Scientist: The target is a type II toxin-antitoxin system RelE/ParE family toxin from Gammaproteobacteria.

Target sequence: MYKIELSTAAAKIYLRLPFSVRSQMDSRLQLLAQDPYARNNNIKLLTGEKGCYRLRVGDWRIIYEIVNDSLTIYVIKIGQRKEVYIHEDAPTDYLKK

Starting minibinder: MKVEYEIVYESKDGRSAFVKYTDKKGEEQRAFVDIDPNKGKSENTVGVSVLYMDDDGKIMLVFLDVPKELSSIENVIRIFNDYVEQ

In silico complex, binder last:
């Protein structure tokens, strides 16, 4: 079972996510930790990067690397592809669009 | 065994908390805890995620499967504190 480590930047985003988004990410990260090389349509290898991957979780993207020497998934970055949706207590008028 | 802890922040629905606690070495630690009743491995457990800083200063995320009867923040912190000792 791989460990999951977050960069400081990723941790800041993770902590501010709405619970439902964080719960969904946790489920995907837990599966990733069990077998980071299992086939998964939400994962893409980022070319030009040394072992960097992108995991899609709804509108969110997790950029990570697999550090096999320490059996660690290092989460480099968490970001949203689209413009702001609610990812904490942001204005609710965006929910109705 | 009781764990000394302080809830610094708790979400309105009680599913998330940022806590300070005293580890088994007597040092103050911080953790962010999510409790998700829909993520248990069985009908009698809940899923728990804990974001914390380890002894090397690395920010780690771990997942625990906790019996529903032990899913209070206090019990979760106690179980987590026992987990990281290993």

Colleague: All structures and outcomes here are computed predictions, so real binding may differ.

Scientist: The first trial makes the binder swaps Met60Arg, Ile79Leu and Tyr83Lys. Only Met60 steadily touches the target, at Lys3 and Glu5. Gain, loss or no change?

Colleague: No predicted change, so the starting design remains the incumbent, our best so far. Arg60 forms a salt bridge with target Glu5, perhaps offset by repulsion from Lys3.

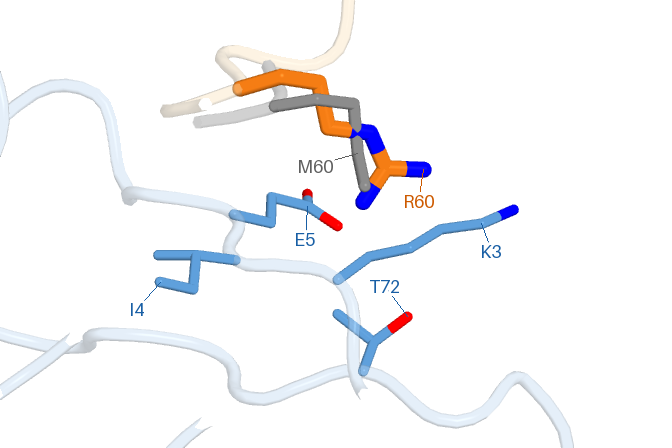
Met60Arg near target Lys3 and Glu5, with the old side chain gray, the new one orange and target residues blue. Here and below, any dashes link polar atoms that lie close in one sampled model; the discussion ignores those that don't recur across predictions.

Scientist: Binder Phe32 rests against target Leu15 and Arg22, and Lys58 against Glu5. Leu61 pairs backbones with target Ile4 and touches Leu6 and Tyr14. How should Phe32Ile, Lys58Arg and Leu61Asn rank against the incumbent?

Colleague: Far below it, with no reliable pose predicted. Putting polar asparagine in a hydrophobic patch is one plausible cause.

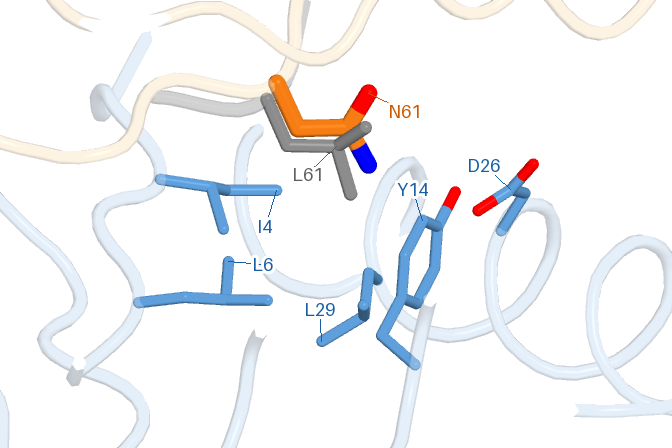
Leu61Asn, overlaid on the earlier pose, near target Ile4, Leu6 and Tyr14.

Scientist: Say we engineer in Arg15Lys, Asp36Pro and Leu51Phe. Arg15 and Asp36 touch target Phe19, Asp36 hydrogen-bonds to Ser23, and Leu51 nestles against target Leu6, Tyr14 and Leu15. Any real change?

Colleague: A large predicted loss. Phe51 also reaches target Ala11, but Pro36 only grazes Ser23, and binder Ser16 loses its hydrogen bond to Arg22. Extra bulk or proline's rigidity may disturb the fit.

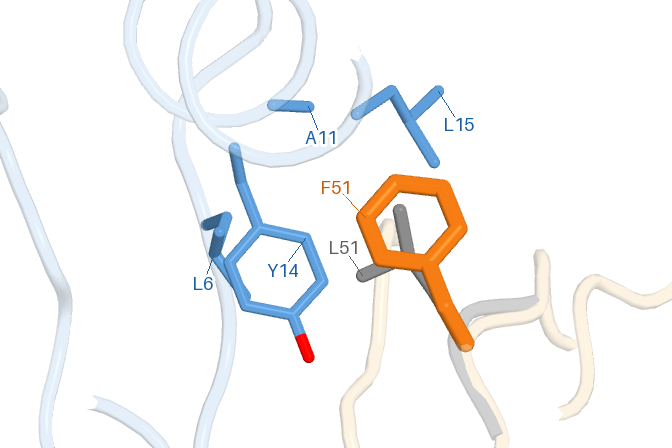
Leu51Phe among target Leu6, Ala11, Tyr14 and Leu15.

Scientist: Gain, loss or no change from Arg15Gln, Asp34Glu and Lys58Gly? Arg15 and Asp34 touch target Phe19, Asp34 salt-bridges to Arg22, and Lys58 meets Glu5.

Colleague: No change is expected. Glu34 keeps the bridge, while Gln15 and Gly58 only brush their partners, suggesting those two contacts matter little.

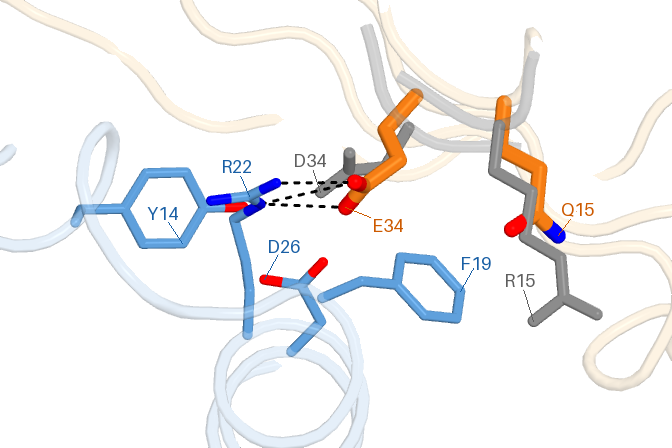
Asp34Glu and Arg15Gln near target Phe19, Arg22 and Asp26.

Scientist: Binder Phe63 covers target Ile4, Asp26, Leu29 and Gln30. Leu61 shares Ile4, and Phe32 meets Leu15 and Arg22. Where does a variant with Phe32Leu, Leu61Glu and Phe63Lys rank?

Colleague: Far below the incumbent, without a dependable predicted pose. Burying two charges in place of hydrophobic side chains is probably costly.

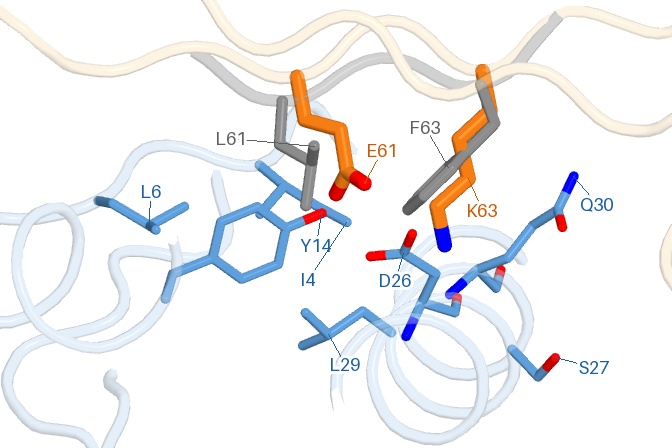
Leu61Glu and Phe63Lys, overlaid on the earlier pose, near target Ile4, Tyr14 and Leu29.

Scientist: Suppose we introduce Ile35Leu, Leu51Pro and Met60Arg. Ile35 grazes target Phe19, Leu51 covers the Leu6, Tyr14 and Leu15 patch, and Met60 meets Lys3 and Glu5. Does binding change?

Colleague: It falls sharply in the prediction. Arg60 bridges to target Glu5, but Pro51 trades Leu6 and Leu15 for Leu95. Lacking a backbone amide hydrogen, proline may disrupt its strand.

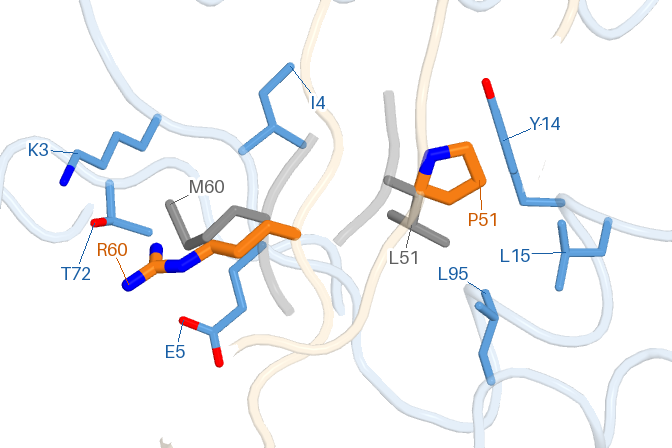
Leu51Pro and Met60Arg with target Glu5, Tyr14 and Leu95.

Scientist: Gain, loss or no change from Leu51Ile, Lys58Leu and Phe63Lys? The old residues meet the target around Tyr14, Glu5 and Leu29, respectively.

Colleague: A large predicted loss, and the pose is uncertain. Lys63 again replaces a ring with a charge, though isoleucine's different branching could also hurt.

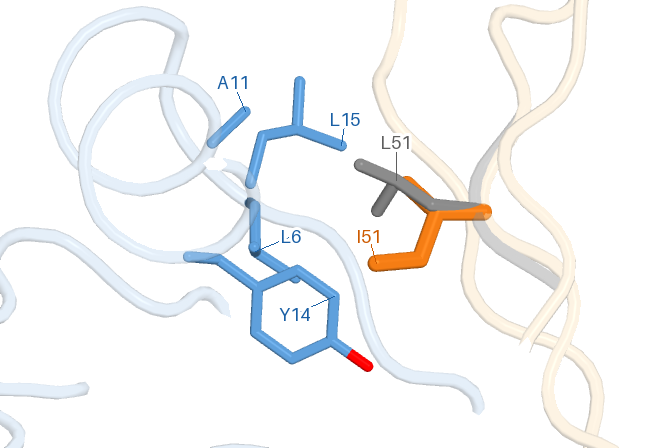
Leu51Ile, overlaid on the earlier pose, near target Leu6, Tyr14 and Leu15.

Scientist: How should Ser49His, Lys58Met and Phe63Ser rank? Ser49 hydrogen-bonds to target Asp26, Lys58 touches Glu5, and Phe63 covers the patch around Leu29.

Colleague: Below the incumbent in predicted binding. His49 touches target Asp26 without that bond, Met58 keeps Glu5, and Ser63 merely skims Gln30. The lost packing and hydrogen bond may both count.

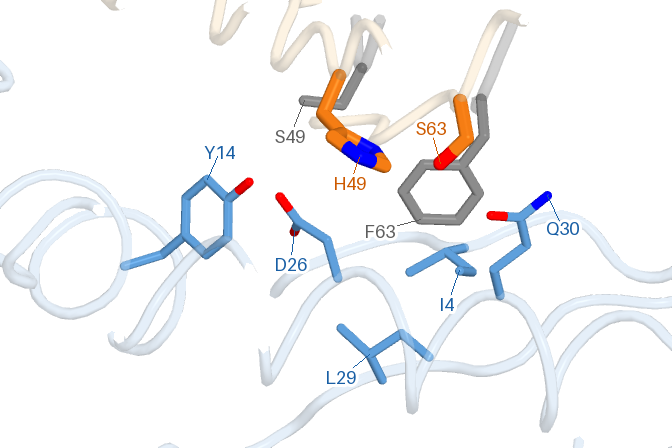
Phe63Ser and Ser49His near target Asp26, Leu29 and Gln30.

Scientist: Say we make Arg15Lys, Ala17Tyr and Met60Arg. Arg15 touches target Phe19, Ala17 has no steady partner, and Met60 meets Lys3 and Glu5. Any real change?

Colleague: A predicted gain, and all three swaps carry forward. Lys15 keeps target Phe19, Arg60 bridges to Glu5, and Tyr17 makes no lasting target contact. That bridge also appears in the neutral first trial, so the contacts leave the cause unclear.

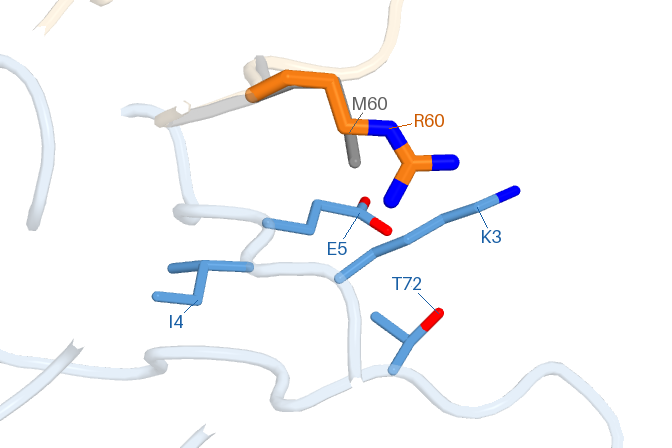
Met60Arg beside target Lys3 and Glu5.

Scientist: Gain, loss or no change from Pro37Phe, Gly47Ala and Asn81Val? None of the old residues steadily touches the target.

Colleague: A predicted gain, making this the incumbent. The new residues have no steady target contacts either. Elsewhere, binder Lys39 adds a hydrogen bond to target Ser23 and Arg60 packs against Glu5, while Leu61 loses Leu6 and Phe63 loses Ile4. The benefit may come indirectly, through the binder's fold.

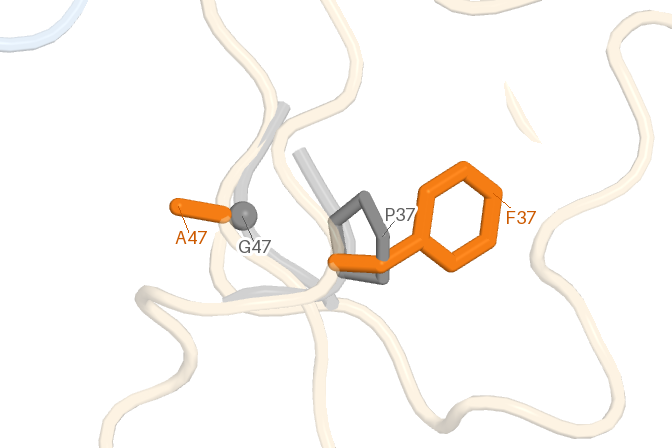
Pro37Phe and Gly47Ala, with no target residue close enough to draw.

Scientist: Where do Ile35Val, Leu51Phe and Phe63Tyr rank together? Ile35 grazes target Phe19, Leu51 covers Leu6, Tyr14 and Leu15, and Phe63 now meets Asp26, Leu29 and Gln30.

Colleague: Far below the incumbent, as modelled. Phe51 trades target Leu6 for Ala11, and Tyr63 retains only Gln30. Both sites may have little room to spare.

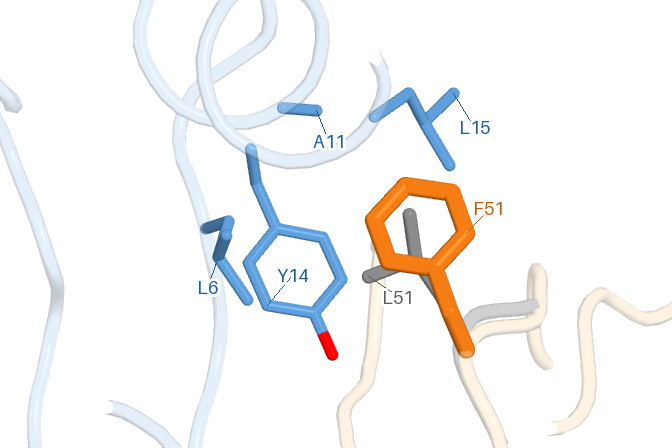
Leu51Phe beside target Leu6, Ala11, Tyr14 and Leu15.

Scientist: Suppose we make Lys58Asn, Arg60Asn and Leu61Ala. Lys58 and Arg60 engage target Glu5, and Leu61 holds Ile4 and Tyr14. Does binding change?

Colleague: A large loss is predicted. The binder shifts, with Asn58 meeting target Lys82, Ala61 pairing backbones with Tyr85, and Asn60 disengaged. Leucine's side chain may help anchor the original strand pairing.

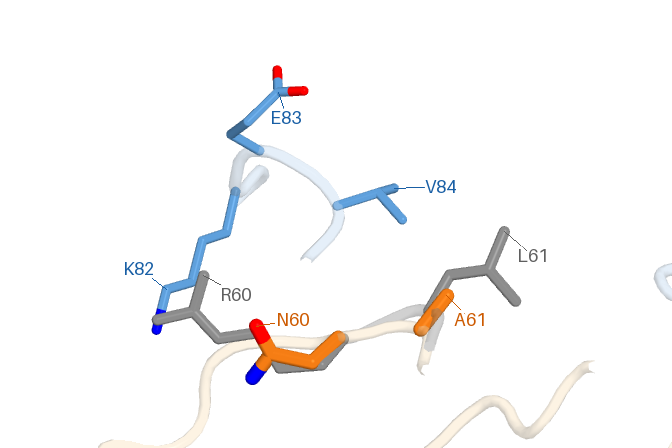
Leu61Ala and Arg60Asn near target Lys82, Glu83 and Val84, with the old binder overlaid on the new pose.

Scientist: Gain, loss or no change from Ser16Arg, Lys39Glu and Lys58Met? Ser16 hydrogen-bonds to target Arg22, Lys39 to Ser23 and Ser27, and Lys58 touches Glu5.

Colleague: A predicted loss. Arg16 bonds to the target's Leu17 backbone and touches Phe19, but approaches the positive Arg22, while Glu39 only brushes Ser23. Repulsion and missing hydrogen bonds probably outweigh the additions.

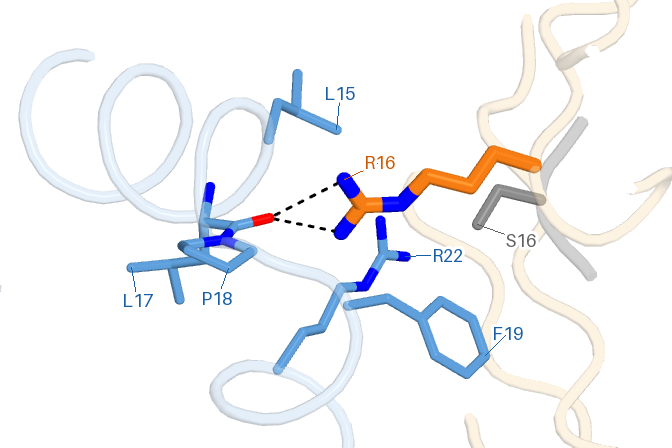
Ser16Arg near target Leu17, Phe19 and Arg22.

Scientist: Binder Ile59 pairs backbones with target Leu6 and packs against it and Ala11. Ser16 bonds to target Arg22, and Phe63 covers the Leu29 patch. How should Ser16Ala, Ile59Leu and Phe63Val rank?

Colleague: Below the incumbent, by prediction. Leu59 keeps the backbone bond but packs against target Leu95 instead, Ala16 loses its hydrogen bond, and Val63 bonds to Gln30 but misses Leu29. Any of those losses could contribute.

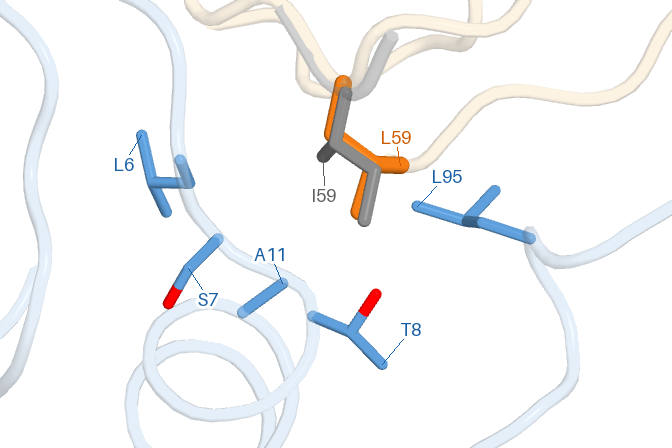
Ile59Leu with target Leu6, Ala11 and Leu95.

Scientist: Say we engineer in Lys15Ser, Asp34Tyr and Phe63Leu. Lys15 touches target Phe19, Asp34 bridges to Arg22, and Phe63 meets Asp26, Leu29 and Gln30. Any real change?

Colleague: A large computed loss. Leu63 keeps those partners and adds target Ile4, but Tyr34 lies against Phe19 and Ser23 with no salt bridge, and binder Ser16 also releases Arg22. Leaving that arginine without these polar partners is a likely cost.

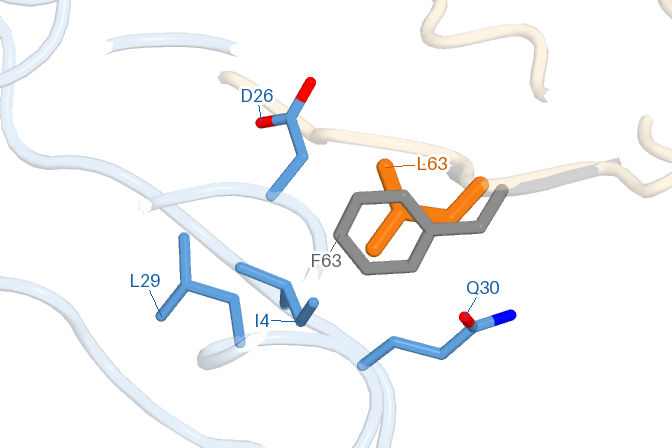
Phe63Leu among target Ile4, Asp26, Leu29 and Gln30.

Scientist: Gain, loss or no change from Glu10Lys, Asn44Asp and Arg60Glu? Only Arg60 steadily engages the target, bridging to Glu5 near Lys3.

Colleague: No predicted change, so the incumbent stays. Glu60 makes only glancing contacts, while binder Phe63 regains target Ile4. The bridge to Glu5 appears dispensable.

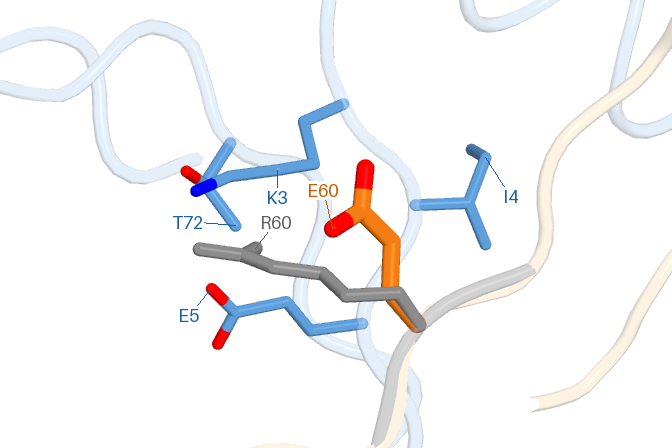
Arg60Glu near target Lys3, Ile4 and Glu5.

Scientist: Where do Phe32Ile, Lys58His and Ile59Tyr rank? Phe32 touches target Leu15 and Arg22, Lys58 meets Glu5, and Ile59 covers Leu6 and Ala11.

Colleague: Below the incumbent in modelled binding. His58 keeps target Glu5 and Tyr59 adds Thr8, but Ile32 loses Arg22 and binder Leu51 loses Leu6. Tyrosine may crowd the patch, or the ring at 32 may be missed.

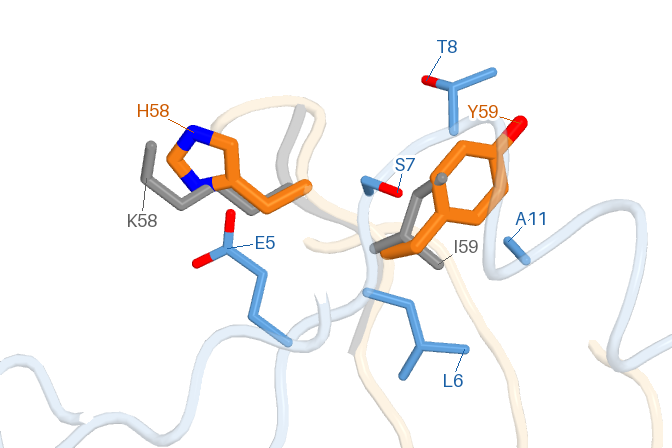
Ile59Tyr and Lys58His near target Glu5, Leu6, Thr8 and Ala11.

Scientist: Suppose we introduce Asp34Asn, Lys39Gln and Leu61Phe. Asp34 bridges to target Arg22, Lys39 bonds to Ser23 and Ser27, and Leu61 holds Ile4 and Tyr14. Does binding change?

Colleague: A large loss is expected. Phe61 adds target Leu6 and Leu29, Asn34 replaces the salt bridge with hydrogen bonds to Tyr14 and Arg22, and Gln39 scarcely reaches the serines. Weaker polar pairing or crowding by the ring could explain it.

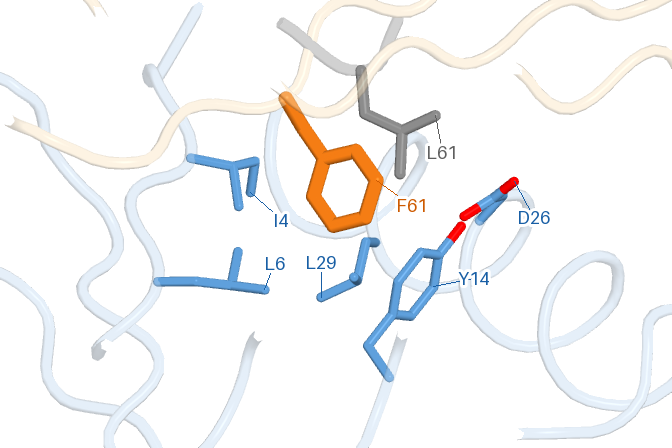
Leu61Phe among target Ile4, Leu6, Tyr14 and Leu29.

Scientist: Which design is best overall?

Colleague: The one from the tenth trial, carrying Arg15Lys, Ala17Tyr, Pro37Phe, Gly47Ala, Met60Arg and Asn81Val. It is predicted to bind far better than the start, with a confidently modelled interface.

Final sequence: MKVEYEIVYESKDGKSYFVKYTDKKGEEQRAFVDIDFNKGKSENTVAVSVLYMDDDGKIRLVFLDVPKELSSIENVIRIFVDYVEQ

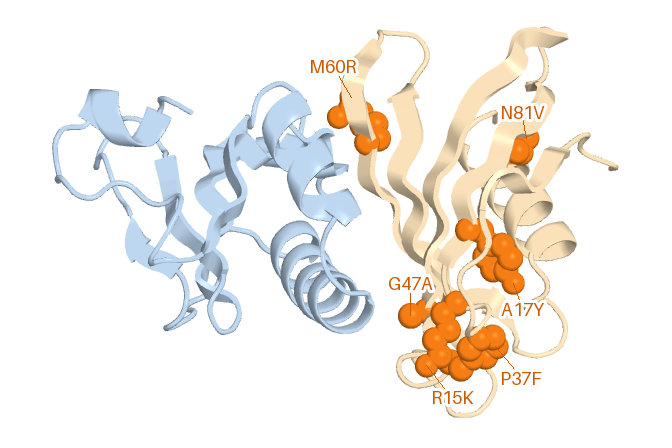
The final complex, with the target pale blue, the binder pale orange and changed side chains as orange spheres.

Scientist: What does this target want from a binder?

Colleague: The predictions favor a strand that pairs with target Ile4 and Leu6, and closely fitting hydrophobic side chains: binder Leu51, Ile59 and Leu61, flanked by the rings of Phe32 and Phe63. Along the target helix, they favor an acid at binder position 34 and a small hydrogen-bonding residue at 16 for Arg22, lysine at 39 for Ser23 and Ser27, and possibly serine at 49 for Asp26. Binder positions 15, 58 and 60 look tolerant, and swaps outside the contact surface can help.

They disfavor charged or small polar residues at 61 and 63, extra bulk at 51, proline in the contacting strands, and positive charge beside target Arg22. Because the swaps come in groups, each of these preferences remains an inference.